Side-chain replacements in a minibinder against a beta-lactamase

Our starting design is a 64-residue minibinder with three helices. It lays its third helix across loops and strands of a Bacteroidota beta-lactamase, while the other two reach the target's N-terminal segment.

Target: MKHLPAYIAIFLFCISAKVFSQTTQTNDTVYQSDQLIITRLSKHSYVHTSYLYTNSFGKVPCNGMIVLNKNEAVVFDTPANDTSTKELINWLQLKEKSKIKAIVPTHFHEDCLGGLKAFHQYQAPSYANNLTITLAKAQQYTLPTNGFTGELMLTVGGEKIYIRFFGEGHTKDNVVAYFPTDQILFGGCLIKELDATKGFLGDANVKVWSATVESIKKSYPGLKIVIPGHGEPGNIALLDYTIRLFSKE

Starting design: GLAALYRSMDADERRQFEEFMRFFEDLQRRIAKAGGARRRKLLRLLRKLEDDFARFIRHAERKR

Every structure and outcome here is computed, and none comes from a laboratory measurement. Each design makes replacements in the incumbent, the best binder so far, and is compared with it. Residues belong to the binder unless identified as the target's.

1. Q16 hydrogen-bonds to the target's G199 backbone, and R55 to its H170 and H230. Are Q16E and R55Y together bad news for binding? Prediction: Yes, very bad news. No reliable pose emerges, so we cannot apportion blame, and the starting design stays.

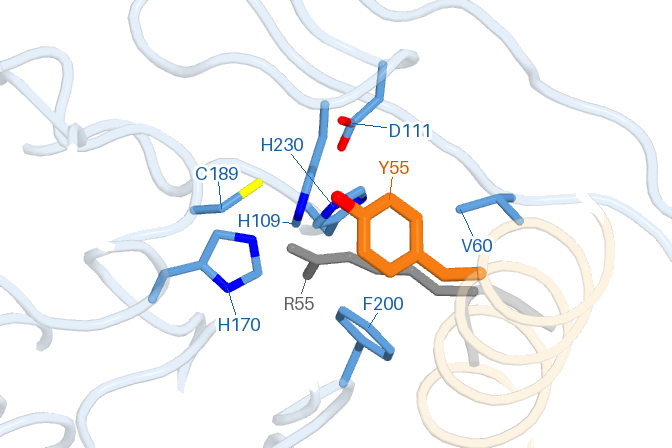
R55Y is overlaid on the incumbent's pose near target H170 and H230, with the old side chain gray, the new one orange and target residues blue. Here and below, any dashes link polar atoms that lie close in one sampled model; the text goes by what most predictions agree on, which may be fewer bonds.

2. R47 has no steady contact, while H59 rests against target H109 and F200. What do R47H and H59I do to binding? Prediction: They impair it. H47 grazes target F20, and I59 keeps only target F200. Losing target H109 may matter, but neither replacement is tested alone.

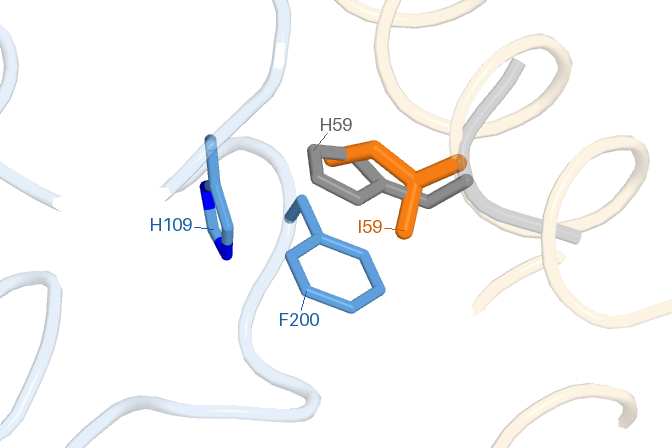
H59I is shown with target H109 and F200.

3. K48 lies against target E193 and D195 and hydrogen-bonds to the L194 backbone between them. How would K48N change the interaction? Prediction: It would weaken it greatly. The binder cannot be placed with confidence. Short, neutral asparagine probably lacks the reach and charge that suit this acidic loop.

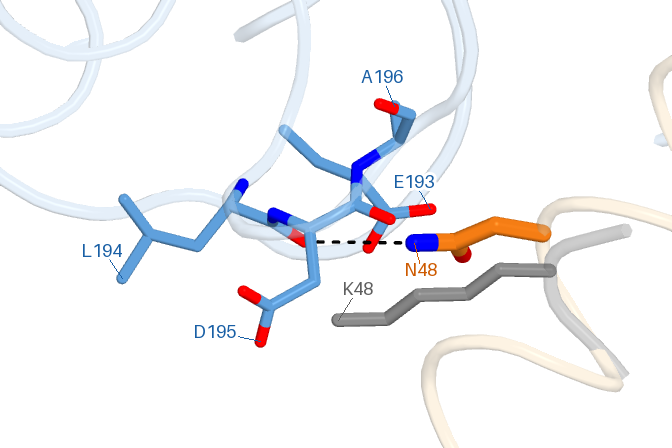
K48N is shown with target E193, L194 and D195.

4. M21 touches target L12, and E61 hydrogen-bonds to target N55 and S56. Does the design with M21L and E61D bind less or more avidly than the incumbent? Prediction: Far less avidly. There is no dependable pose. A shorter acid might miss those bonds, though M21L could also be responsible.

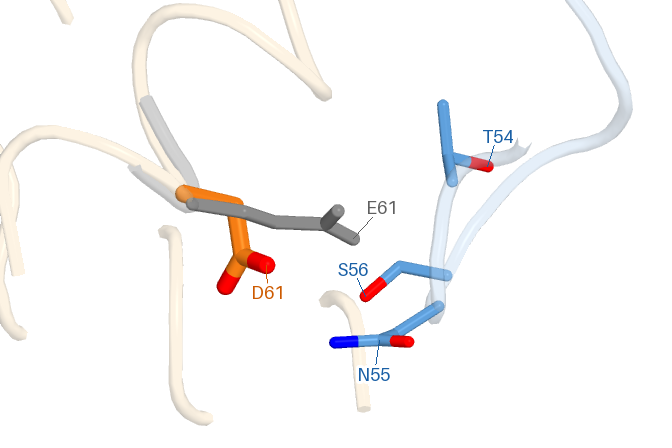
E61D is overlaid on the incumbent's pose beside target T54, N55 and S56.

5. R58 forms a salt bridge with target E110 and a hydrogen bond to the target's Y53 backbone. Does R58F bring stronger binding? Prediction: Yes, stronger binding results. F58 settles against target L52, suggesting that nonpolar packing outweighs the polar links given up. This design becomes the incumbent.

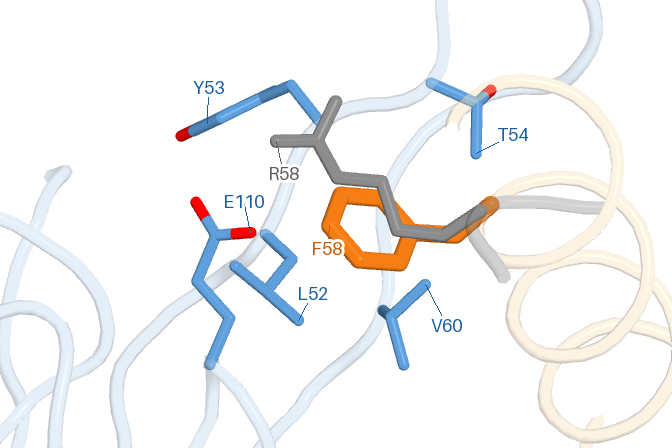
R58F is shown with target L52, Y53 and E110.

6. F58 now touches target L52, and R62 pairs with target E110. Are F58Y and R62K bad news for binding? Prediction: No, neither good nor bad. Y58 keeps target L52 and adds target T54 and a hydrogen bond to target E110, while K62 preserves the salt bridge. Keeping ring and charge seems sufficient, and the incumbent stays.

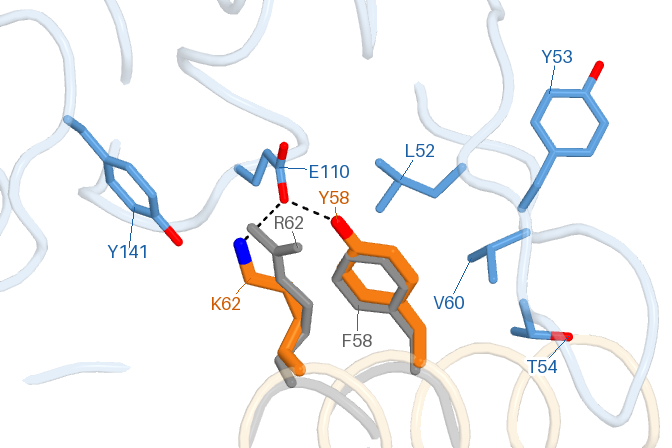
F58Y and R62K are shown with target L52, T54 and E110.

7. F24 leans on target F11, and F53 on target F57. What do F24N and F53R do to binding? Prediction: They impair it. N24 has no steady partner, although R53 still reaches target F57. Removing two rings from nonpolar contacts is a plausible cause, with their shares unknown.

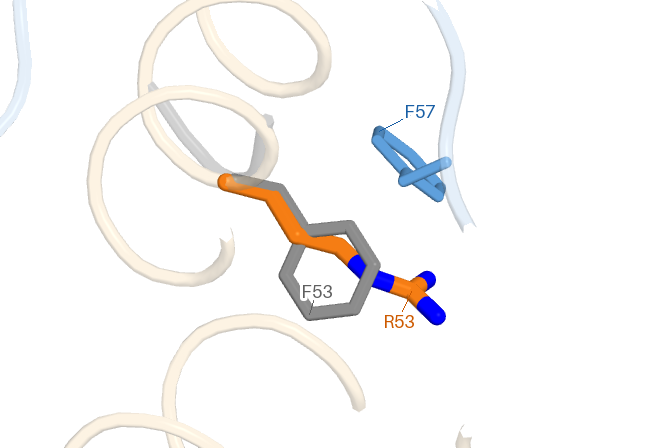
F53R is shown with target F57.

8. Y6 touches target L4, P5 and I8, while R14 sits near the like-charged target K2. How would Y6F and R14P change the interaction? Prediction: They would weaken it severely. No trustworthy pose remains. Proline may disrupt the second helix, but we cannot exclude a role for the lost hydroxyl.

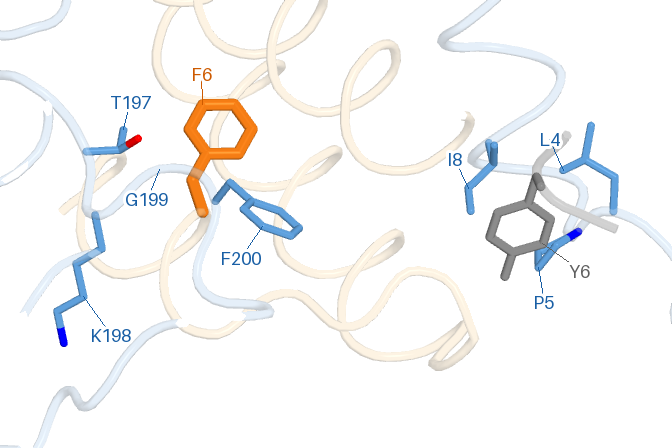
Y6F is overlaid on the incumbent's pose near target L4, P5 and I8.

9. R55 contacts target V60 and H230, and F58 contacts target L52. Does the design with R55N and F58N bind less or more avidly? Prediction: Much less avidly. Its placement is uncertain. Two small polar side chains probably cannot cover the surface that the larger pair occupies.

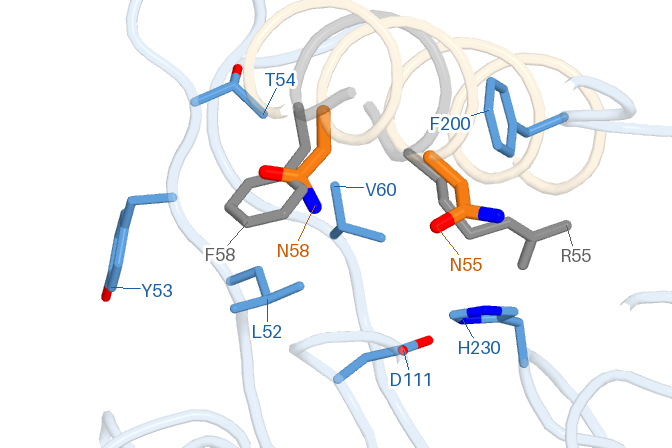
R55N and F58N are shown with target L52, V60 and H230.

10. Little A54 sits against target F57. Does A54F bring stronger binding? Prediction: No, binding weakens. F54 touches target F57 and G58, but L2 and E50 lose contacts with that same loop. The added bulk may nudge the partners out of their fit.

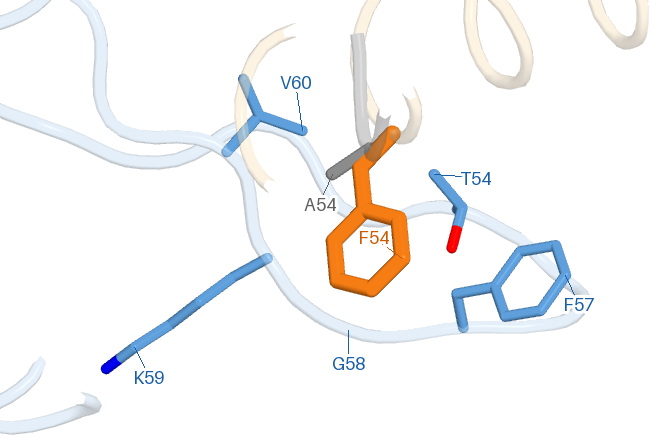
A54F is shown with target F57 and G58.

11. R55 hydrogen-bonds to target H230, and E61 to target N55 and S56. Are R55I and E61N bad news for binding? Prediction: No, they make little difference. I55 still lies against target V60 and H230, while N61 has no steady contact. New Q16 bonds to the target's G199 and L201 backbone may compensate. Neither replacement is kept.

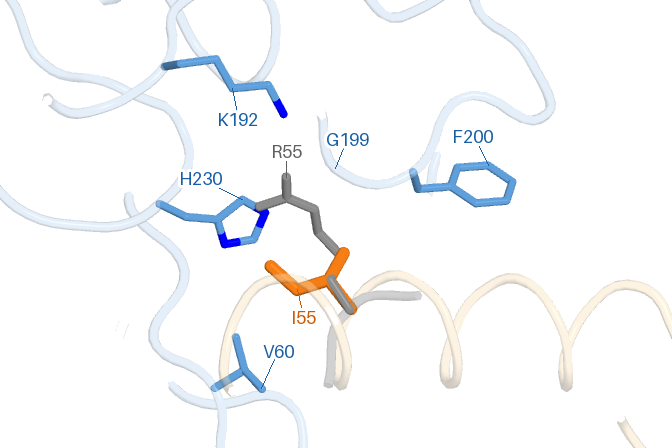
R55I is shown with target V60 and H230.

12. In the incumbent, Q28 touches target F11, and R47 forms a salt bridge with target E193. What do Q28F and R47P do to binding? Prediction: They enhance it. F28 spans target F11 and I15, while P47 has no steady partner. A ring plausibly suits that greasy helix, although proline's contribution cannot be separated. Both join R58F in the new incumbent.

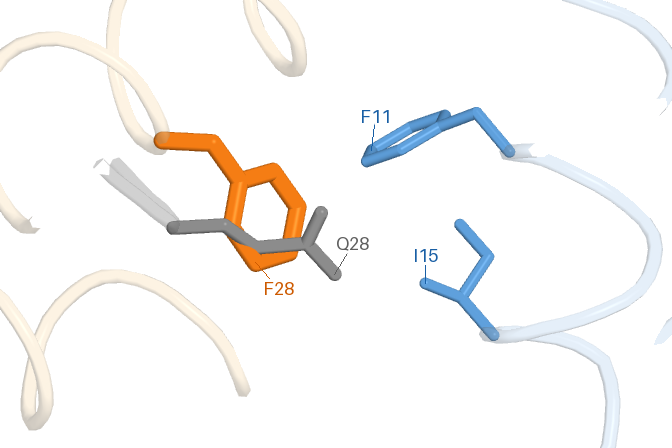
Q28F is shown with target F11 and I15.

13. L2 reaches target L12 and S56. How would L2V change the interaction? Prediction: It likely wouldn't change it. V2 retains only target S56, and M21 picks up target F11. Leucine's extra reach appears dispensable, and the incumbent stands.

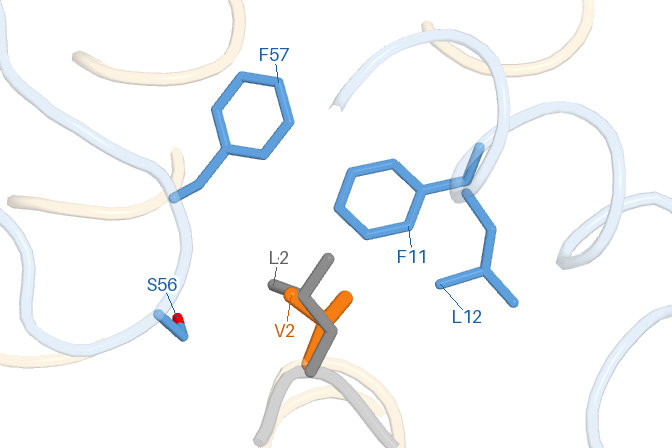
L2V is shown with target L12 and S56.

14. F28 covers target F11 and I15, while P47 lacks a steady contact. Does the design with F28Y and P47W bind less or more avidly? Prediction: About equally avidly. Y28 keeps only target I15, and W47 meets target V19 and Q22. Gains and losses may cancel, and neither replacement carries forward.

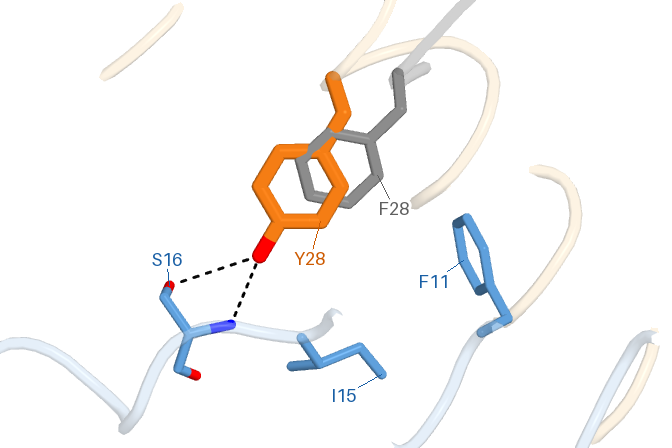
F28Y is shown with target F11 and I15.

15. R55 contacts target V60 and H230, close to the positive charge of target K192. Does R55Y alone bring stronger binding? Prediction: Yes, binding strengthens. Y55 nestles among target V60, D111, H170, F200 and H230, hydrogen-bonding to target H109 and D111. It probably fills the pocket better while relieving charge repulsion, and this design becomes the incumbent. Suspicion for design 1 now falls on Q16E, though the surrounding sequence differs.

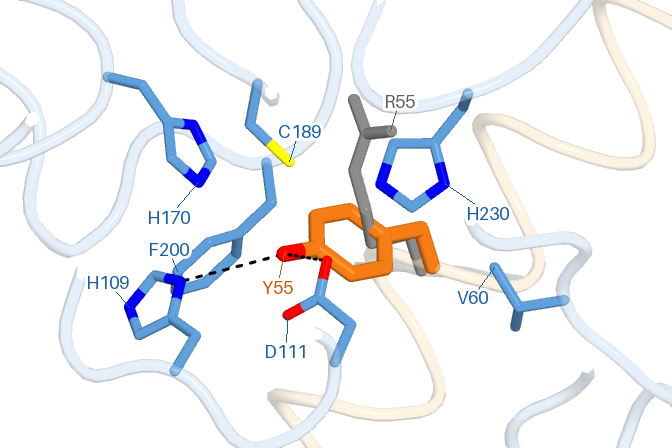
R55Y is shown with target V60, H109, D111, H170, F200 and H230.

16. L2 still touches target L12 and S56. Is L2Q bad news for binding? Prediction: No, neither good nor bad. Q2 gives up target L12 but hydrogen-bonds to the target's S56 backbone. The position seems to accept polar side chains too, and we keep the incumbent.

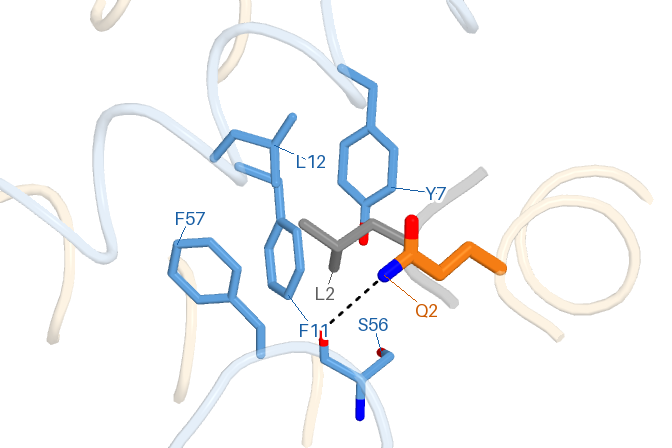
L2Q is shown with target L12 and S56.

17. L43 rests on target F20. What does L43W do to binding? Prediction: It leaves binding essentially unchanged. W43 finds no lasting contact, which suggests that the leucine's contact contributes little. The replacement is not adopted.

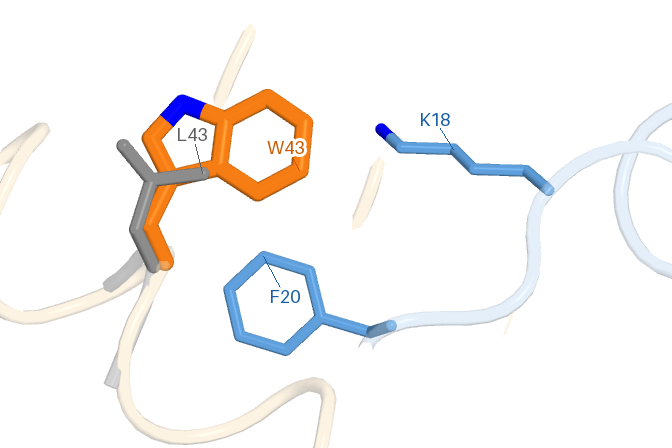
L43W is shown with target K18 and F20.

18. E61 lies against target T54 and hydrogen-bonds to target N55 and S56. How would E61L change the interaction? Prediction: It would weaken it. L61 only brushes target T54, and L2, E50 and I57 lose contacts along that loop. Leucine's side chain cannot hydrogen-bond, which may explain the cost, although design 11 suggests that losing these bonds can be offset.

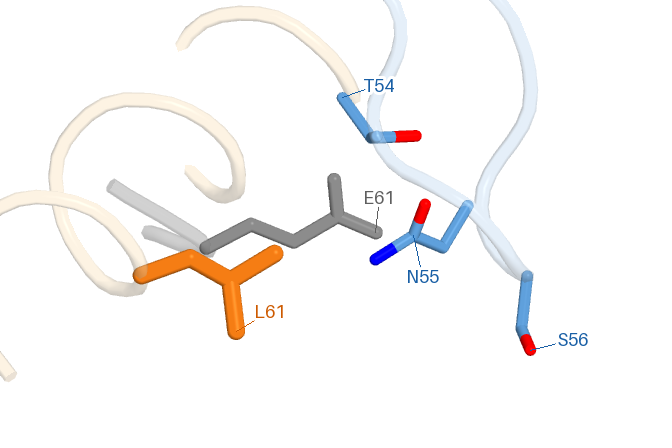
E61L is shown with target T54, N55 and S56.

The best overall is design 15, carrying Q28F, R47P, R55Y and R58F. It is predicted to bind far better than the start, with a confidently modelled interface.

Final design: GLAALYRSMDADERRQFEEFMRFFEDLFRRIAKAGGARRRKLLRLLPKLEDDFAYFIFHAERKR

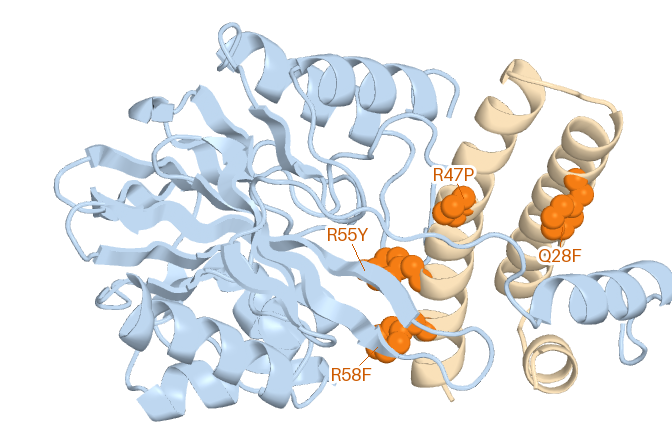
The final complex shows the target in pale blue and the binder in pale orange, with side chains that differ from the start as orange spheres.

What, then, does this target want? The predictions favor aromatic rings on the third helix: tyrosine at 55, bonding to target H109 and D111, and phenylalanine or perhaps tyrosine at 58, against target L52. Around them they favor lysine at 48 for the target's acidic loop, a small residue at 54 and glutamate at 61. Paired replacements give less direct support to rings at 24 and 28 facing target F11 and I15, and to keeping F53 and H59. Positions 2 and 43 look tolerant.

The predictions argue against asparagine at 48, bulk at 54, leucine at 61, and small polar residues at both 55 and 58. They also counsel caution with an acid at 16, proline at 14 and aspartate at 61, though each appears only alongside another replacement.